# Nanobody mutants at an interface with histone H1

## The starting interface

The starting design is a nanobody (VHH) directed at histone H1 from the Bacteroidota/Chlorobiota group. Structures and binding effects here are all computed, not measured.

Target: MKKSEIELNRYQELLQMVKSFETNFINFYKKGNKSAGVKLRKNMQTIRAYAKSIRFEVQDIRKNKVGIKTKKKNKGQISIFQ

Starting design: QVQLQESGGGLVQAGGSLRLSCAASGRTYLVLIVGWFRQAPGKEREFVAAINLISDSIKYVDSVKGRFTISRDNSKNTVYLEMNSLKPEDTAVYYCGAARRLFIDLSDENEYDYWGQGTQVTVSS

Predicted starting complex, target first:
Amino acid sequence: MKKSEIELNRYQELLQMVKSFETNFINFYKKGNKSAGVKLRKNMQTIRAYAKSIRFEVQDIRKNKVGIKTKKKNKGQISIFQ
Amino acid sequence: QVQLQESGGGLVQAGGSLRLSCAASGRTYLVLIVGWFRQAPGKEREFVAAINLISDSIKYVDSVKGRFTISRDNSKNTVYLEMNSLKPEDTAVYYCGAARRLFIDLSDENEYDYWGQGTQVTVSS
């Protein structure tokens, strides 16, 4: 059992996802396999879904970091941070 | 920081049906894969079914294929396990787990980062 938390690496997962699409690209664009086009469109939906997930994650991190920086800059002007 | 809550368990006669729910709350964008596992008394937790929420890929253990269906409702942040044609050997505590990583062995419980408390399913003869 792996006991330590694995650090998230969204960049490496994106790379692995795109690499997994390669066969569908070859089959559609080089080999003319029409059914591969359906799979490619699904691949594009998959990466869109993952991109959306990453955007939410990044935004959440930024809100905490921006809030901390805003709190520090506005210490003497505003009692509320966030 | 994800909380999972299972529900829908209960007592049912053999041949009956139940639908389990796994509701996620908190930072739900971290939940990329949801898996259902079960544990009968004195046994190890075993894989039942999983869904990749990014790709919609689904995996079942062979013993439940054709009887169990995993599905999702994104508007409710909930994954379901519809169990039909239930057998006494399906009796167990059912747990949902969530993984923050893609490209994992869906059947390996050690790949899941968050777990619910479990819901009891009892199938009587």
């Amino acid at each position: 059992m792996k006991k330590s938390e694995i650090e998230l690496n969204r960049y490496q997962e994106l790379l692995q996802m795109v690499k997994s699409f390669e066969t569908n690209f070859i089959n559609f664009y080089k080999k003319g396999n029409k059914s591969a086009g359906v799979k490619l469109r699904k691949n594009m939906q998959t990466i869109r879904a993952y991109a959306k997930s990453i955007r939410f994650e990044v935004q959440d991190i930024r809100k905490n970091k921006v809030g901390i920086k805003t709190k520090k800059k506005n210490k003497g002007q505003i009692s509320i941070f966030q | 920081q994800v909380q999972l809550q299972e529900s829908g368990g209960g007592l049912v006669q053999a041949g009956g049906s139940l639908r389990l729910s796994c509701a996620a709350s908190g930072r739900t964008y971290l939940v990329l894969i949801v898996g259902w596992f079960r544990q009968a008394p004195g046994k190890e937790r075993e894989f039942v079914a999983a869904i990749n929420l990014i790709s919609d890929s689904i995996k079942y253990v062979d013993s439940v294929k054709g009887r169990f269906t995993i599905s999702r409702d994104n508007s409710k942040n909930t994954v379901y396990l519809e169990m039909n044609s239930l057998k006494p050997e399906d009796t167990a505590v059912y747990y949902c787990g969530a993984a923050r990583r893609l490209f994992i062995d869906l059947s390996d419980e050690n790949e899941y980062d968050y777990w619910g408390q479990g819901t009891q399913v009892t199938v009587s003869s």

Numbering is sequential along each chain, with no antibody scheme. All three binder loops rest on target helices. In CDR1, R27 forms a salt bridge with target D60, while Y29 lies against target F56, E57 and D60 and hydrogen-bonds to S53 and D60. In CDR2, I54 covers target A49 and Y50, and D56 pairs with target K42. In CDR3, R100 and R101 reach target I6, L8 and R10, L102 meets target E13 and Y50, and F103 sits on target E13, Q16 and M17.

Each mutant is built on and compared with the current lead, initially the starting design. Mutations always refer to the binder.

## CDR2 and CDR1 along the target helix

S55D+D56G+D105P+S107D is predicted to strengthen binding. In CDR2, S55 only grazes target K42 and T46, whereas D55 settles against T46, and G56 gives up the salt bridge to K42. CDR3 positions 105 and 107 make no lasting contact before or after, though binder R100 gains one with target I6. The salt bridge appears dispensable, but no single mutation can be credited. All four enter the current lead.

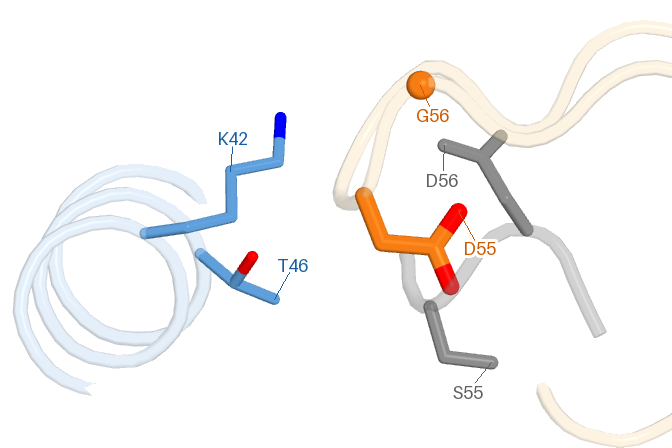
S55D and D56G beside target K42 and T46, with old side chains in gray, new ones in orange and target residues in blue. The close-ups each come from a single predicted structure, whose polar contacts are dashed; the discussion ignores those that don't recur across predictions.

G26S+L32Q+D55N+F103G brings a steep decline in predicted affinity, and no reliable pose is found. In the current lead, binder G26 and L32 only skim the target and D55 rests on target T46. Glycine at 103 removes the ring that covers target E13, Q16 and M17, a plausible but unisolated cause. The mutant is dropped.

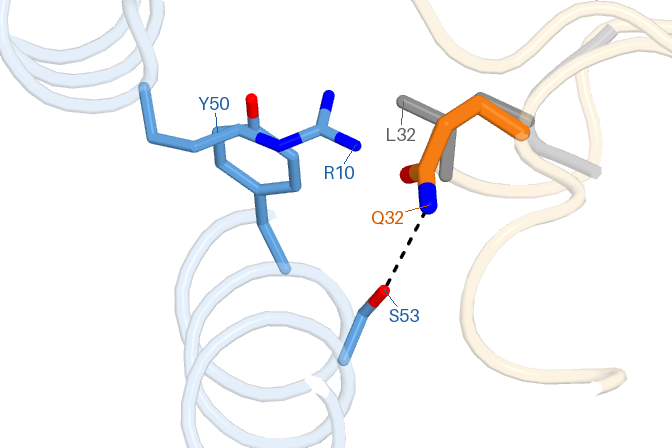
L32Q near target R10, Y50 and S53.

G26A+Y29F is predicted to be about neutral for binding. A26 loses a faint contact with target Q77. F29 stays on target F56, E57 and D60 but loses tyrosine's hydrogen bonds and its contact with I78, while binder L30 picks up target E57. The ring therefore seems to matter more than its hydroxyl. Neither mutation is kept.

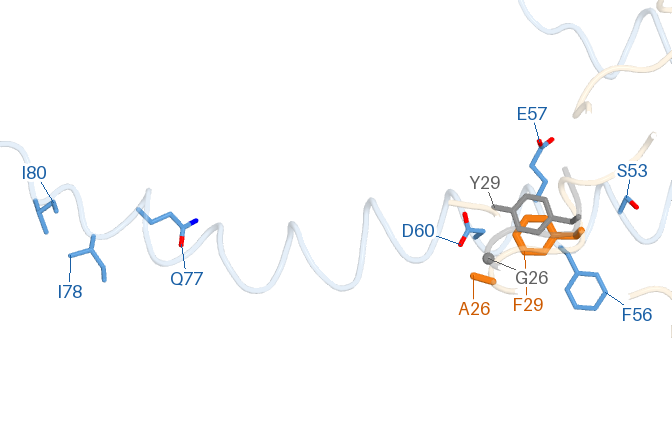
Y29F and G26A with target S53, F56, E57, D60, Q77 and I78.

With I54M+D113R, the target is predicted to be engaged better than by the current lead. I54 by now rests only on target Y50. The longer, more flexible methionine covers both A49 and Y50, and its backbone hydrogen-bonds to target T46. Binder N74 loses contact with target F81. Closer packing may explain the gain, although the charge reversal at CDR3 position 113, which has no steady contact, could also contribute. Both mutations are carried forward.

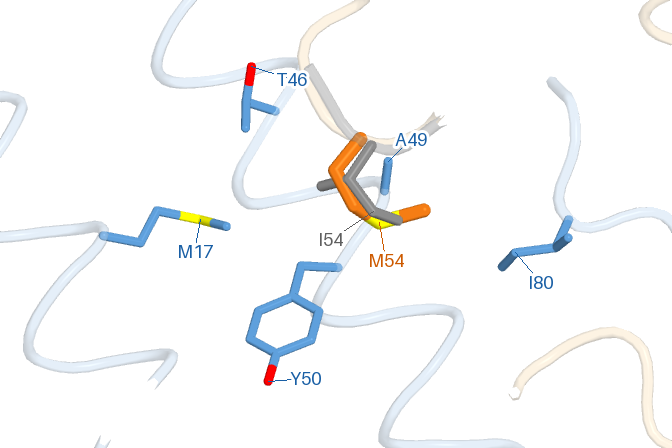
I54M beside target T46, A49 and Y50.

## The target's C-terminal loop and acidic side chains

The binder with T28Y+R100V is a weaker predicted hit than the current lead. In CDR1, T28 hydrogen-bonds to the backbone of target I78, and tyrosine trades this bond for packing on I78 and I80. V100 retains the backbone hydrogen bond to target R10, and binder L30 and L32 gain contacts with target E57 and Y50. The added packing may not repay the lost bond at position 28. The mutant is set aside.

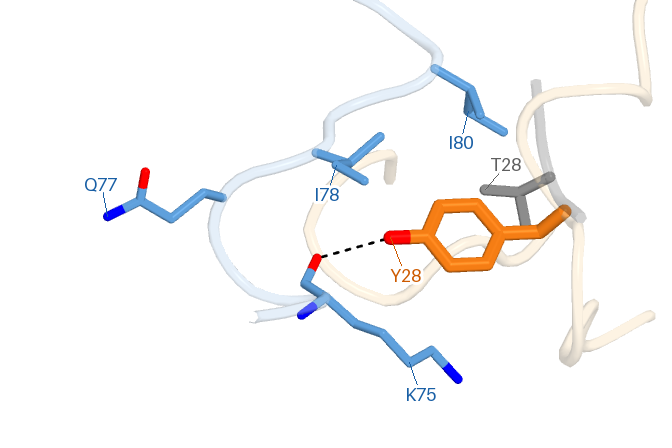
T28Y next to target Q77, I78 and I80.

For V31I+G56D, predicted affinity stays about level. The larger CDR1 side chain shifts from target F81 to I80, and D56 restores the salt bridge to target K42. Binder N74 gains contacts with target F81 and Q82, but binder R100 comes close to the like-charged target R10. Again the K42 bridge seems to offer little, and the current lead is unchanged.

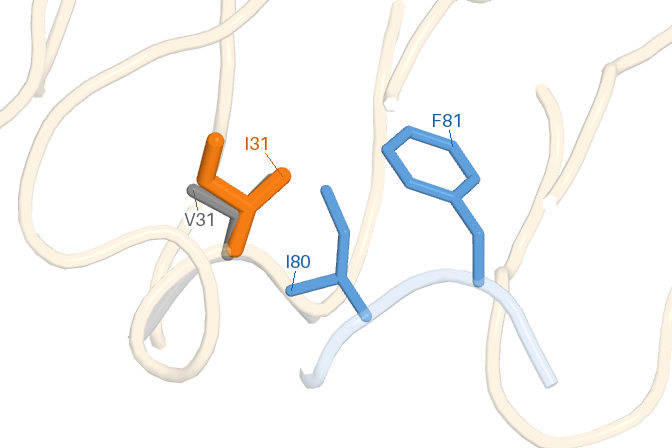
V31I beside target I80 and F81.

R27N+R101Y is predicted to weaken binding. Two salt bridges disappear, from binder R27 to target D60 and from binder R101 to target E13. N27 hardly reaches D60, while Y101 spreads over target K3, N9, R10 and E13 and hydrogen-bonds to N9. Binder R100 gains a bridge to target E57 but also approaches R10. The original charge pairs appear more valuable than these replacements, and both arginines stay.

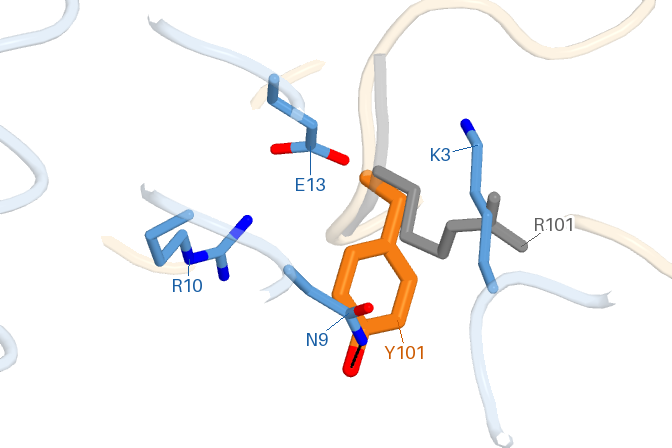
R101Y among target K3, N9, R10 and E13.

Y29I+D55E causes a large predicted decline from the current lead. Isoleucine gives up the ring's broad contact with target S53, F56, E57 and D60, and only brushes D60 and I80. The longer E55 slips largely off target T46. Binder L30 and V31 gain contacts, but binder M54 loses target A49 and R101 loses its bridge to target E13. Since phenylalanine is tolerated at 29, losing the ring is a likely contributor. The mutant is rejected.

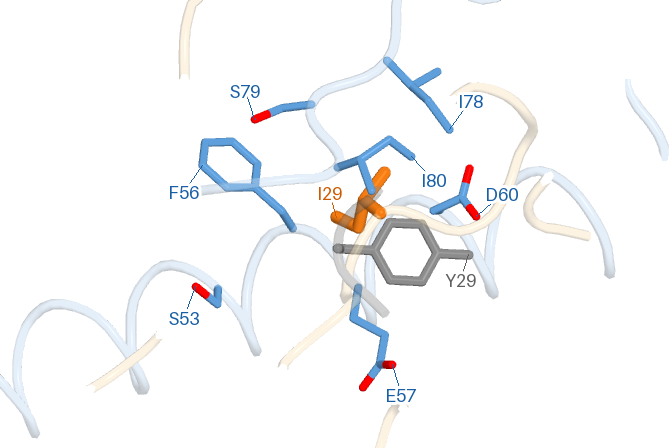
Y29I facing target S53, F56, E57, D60 and I80.

M54I+D55S+D107S+R113D, which restores four starting residues, is predicted to hinder binding. I54 still covers target A49 and Y50 but lacks the backbone hydrogen bond to T46. S55 exchanges packing on T46 for a backbone bond to target K42, and positions 107 and 113 remain without steady contacts. The result supports the four lead residues as a group, and they are retained.

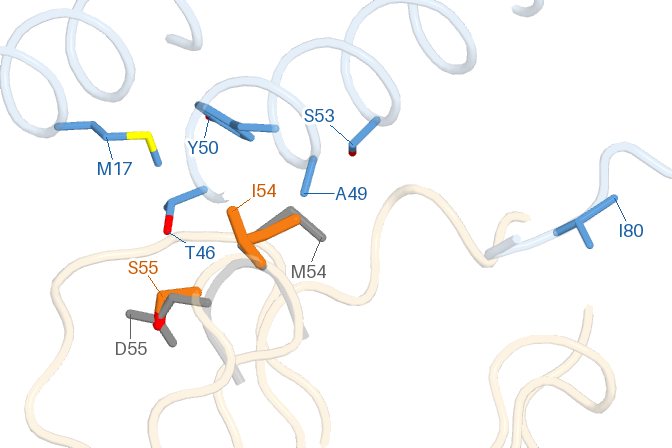
M54I and D55S near target T46, A49 and Y50.

With Y29W+R100T, the target is predicted to be engaged better than by the current lead. Tryptophan loses tyrosine's hydrogen bonds and its contact with target S53, but spans target F56, E57 and D60 in the helix and I78 and I80 in the loop. T100 keeps the backbone bond to target R10. Binder L30 gains target E57, and binder R101 gains target N9 while nearing R10. A larger ring joining two target surfaces plausibly helps, though the mutations are not separated. Both join the current lead.

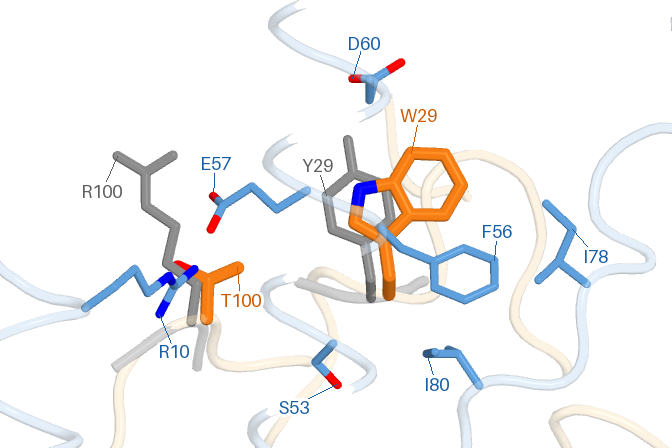
Y29W and R100T with target R10, F56, E57, D60, I78 and I80.

The binder with L30F+D55G is a weaker predicted hit. F30 rests on target E57 just as leucine does, so its bulk adds no new partner. G55 keeps only a trace of the contact with target T46, and binder V31 loses target F81. Either loss could contribute, and neither mutation is adopted.

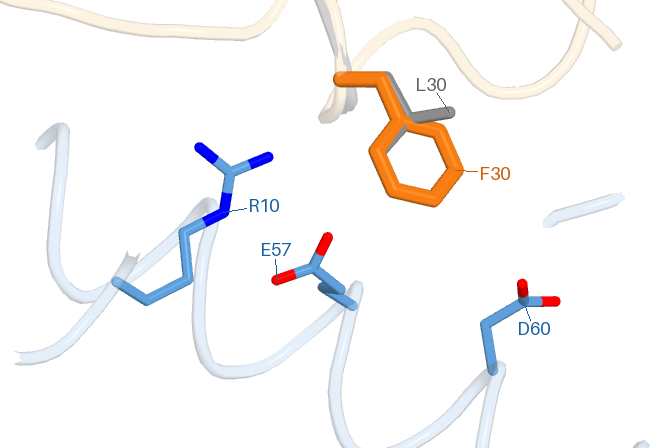
L30F near target R10, E57 and D60.

## The CDR3 contact patch and the flanking loops

For T28S+L53V+D55Q+F103A, predicted affinity falls sharply, with no dependable pose. The mutations alter the binder's contacts with target I78, F81, T46 and the E13, Q16 and M17 patch, respectively. Alanine cannot cover that patch as phenylalanine does, but the other three changes leave the cause uncertain. The current lead stands.

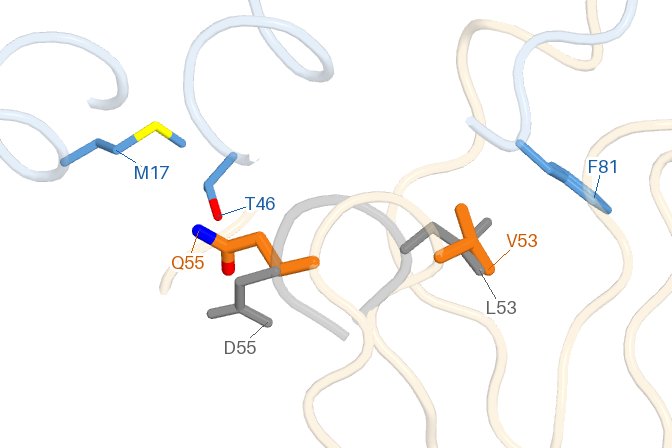
D55Q and L53V overlaid on the earlier design's pose, with target M17, T46 and F81.

R27K+T28D+L102A+F103N is predicted to weaken binding greatly, and the complex cannot be modelled with confidence. In the current lead, binder R27 and T28 hold target D60 and I78, while L102 and F103 together cover target E13, Q16, M17 and Y50. Stripping both hydrophobic side chains from CDR3 may remove an anchor. The mutant is discarded.

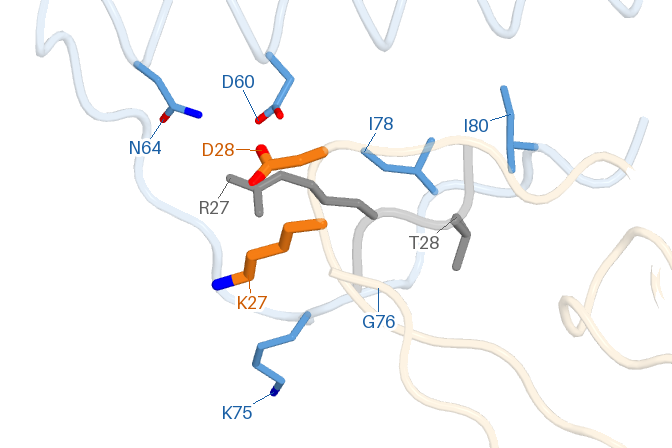
T28D and R27K overlaid on the earlier design's pose, near target D60, N64 and I78.

L32I+L102R also brings a steep predicted decline and no trustworthy pose. Binder L32 lightly touches target R10, Y50 and S53, while L102 packs against target E13 and Y50. Arginine could in principle pair with E13, but may fit poorly in a space occupied by leucine. Branching at position 32 could also disturb CDR1. Both leucines remain.

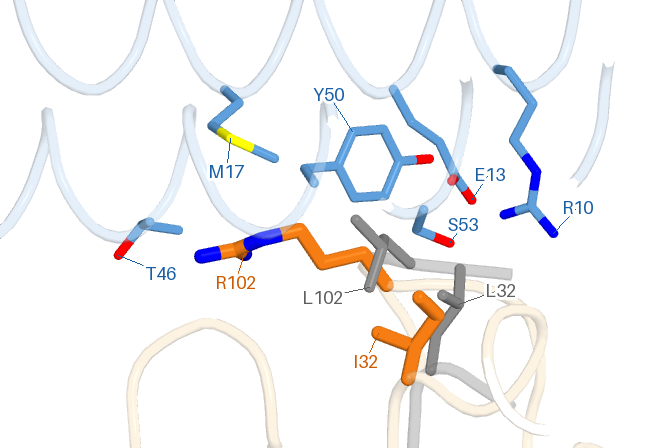
L102R and L32I near target R10, E13, Y50 and S53.

R101N+F103D is predicted to hinder binding severely, leaving the pose unresolved. Asparagine cannot reproduce the salt bridge from binder R101 to target E13, and aspartate replaces the neighbouring ring with a negative charge. CDR3 would then probably repel a residue it formerly attracted. Neither mutation is retained.

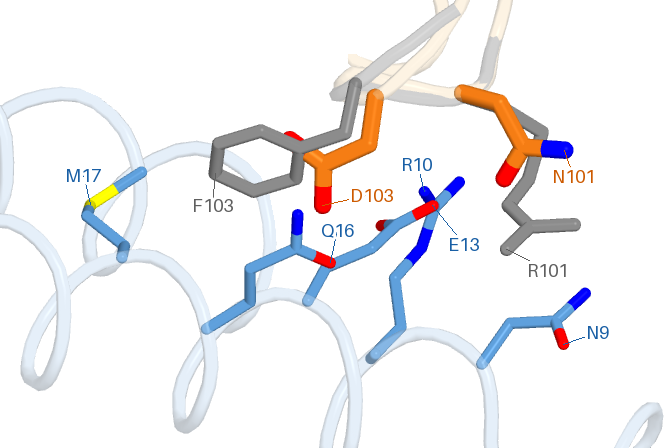
R101N and F103D overlaid on the earlier design's pose, with target N9, R10, E13, Q16 and M17.

With W29N+D55Y+R101D+F103Y, predicted engagement is far worse, and no convincing pose emerges. The mutant removes the CDR1 ring spanning the target's helix and loop, adds bulk beside target T46, and puts an acid and a hydroxyl near target E13. Any of these could be costly. The current lead is kept.

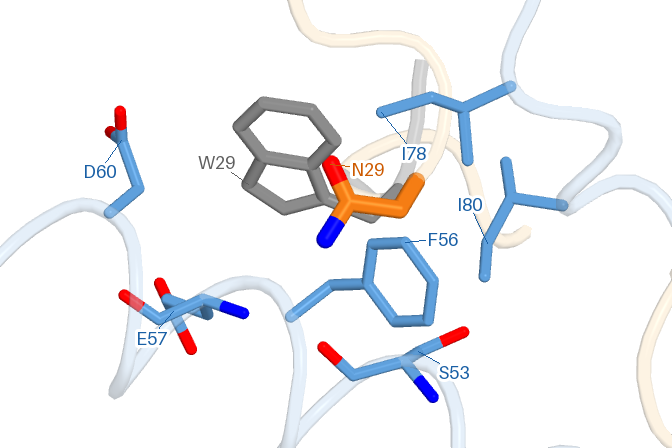
W29N overlaid on the earlier design's pose, facing target F56, E57, D60, I78 and I80.

The binder with L32P+F103Y is a much weaker predicted hit. Y103 still covers target E13, Q16 and M17, while P32 loses leucine's faint contacts. Binder W29 gains target S53, V31 loses target F81, and R101 moves away from target R10. These modest shifts do not explain so large a fall. Proline may strain CDR1, or the hydroxyl may be poorly accommodated. The mutant is not taken forward.

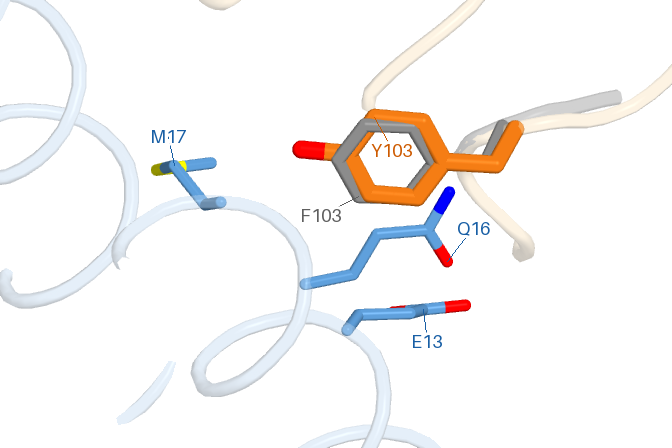
F103Y beside target E13, Q16 and M17.

For R27K+D55S, predicted affinity stays about level. Lysine preserves the salt bridge to target D60, though not arginine's packing against it, and S55 only grazes target K42 and T46. Positive charge seems sufficient at 27, and aspartate does not appear essential at 55. The current lead is unchanged.

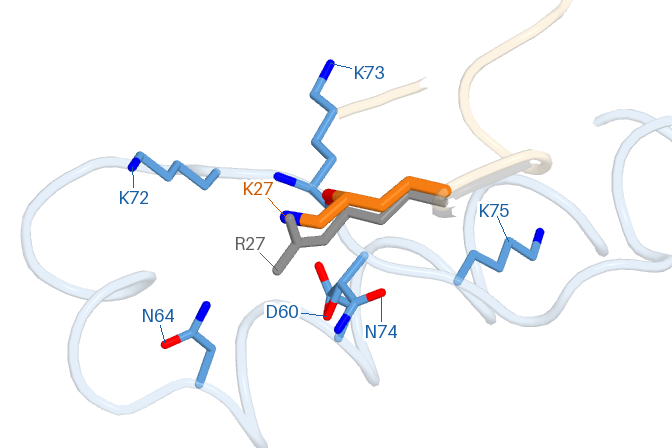
R27K near target D60 and N64.

## The whole interface

The best design is the starting nanobody with Y29W+I54M+S55D+D56G+R100T+D105P+S107D+D113R. It has a confidently modelled interface and is predicted to bind far better than the start.

Final design: QVQLQESGGGLVQAGGSLRLSCAASGRTWLVLIVGWFRQAPGKEREFVAAINLMDGSIKYVDSVKGRFTISRDNSKNTVYLEMNSLKPEDTAVYYCGAATRLFIPLDDENEYRYWGQGTQVTVSS

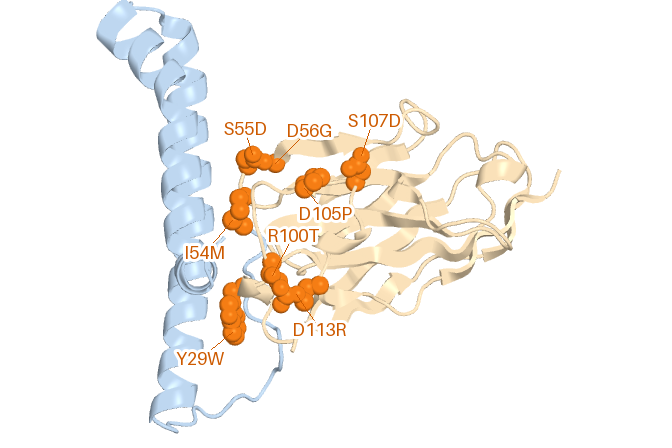
The final complex, with the target in pale blue, the binder in pale orange and side chains that differ from the start as orange spheres.

The predictions favor an aromatic ring at binder position 29, over target F56, E57 and D60, with tryptophan also reaching I78 and I80. Beside it, they favor arginine or lysine at 27 for target D60 and threonine at 28 for the I78 backbone. Binder V31, L53 and framework N77 gather around target F81. In CDR2, the best model has methionine at 54 on target A49 and Y50 and a short polar residue at 55 near T46. A salt bridge to target K42 appears optional.

In CDR3, the predictions favor R101 paired with target E13, followed by hydrophobic L102 and F103 covering target E13, Q16, M17 and Y50. Position 100 bonds to target R10 through its backbone and need not be arginine.

The changes to avoid are loss of the ring at 29, loss of the positive charges at 27 and 101, acids near target E13, and replacement of binder L32, L102 or F103. Every mutant altering one of those three is predicted to bind far worse, although each carries other mutations, so their individual importance remains an inference.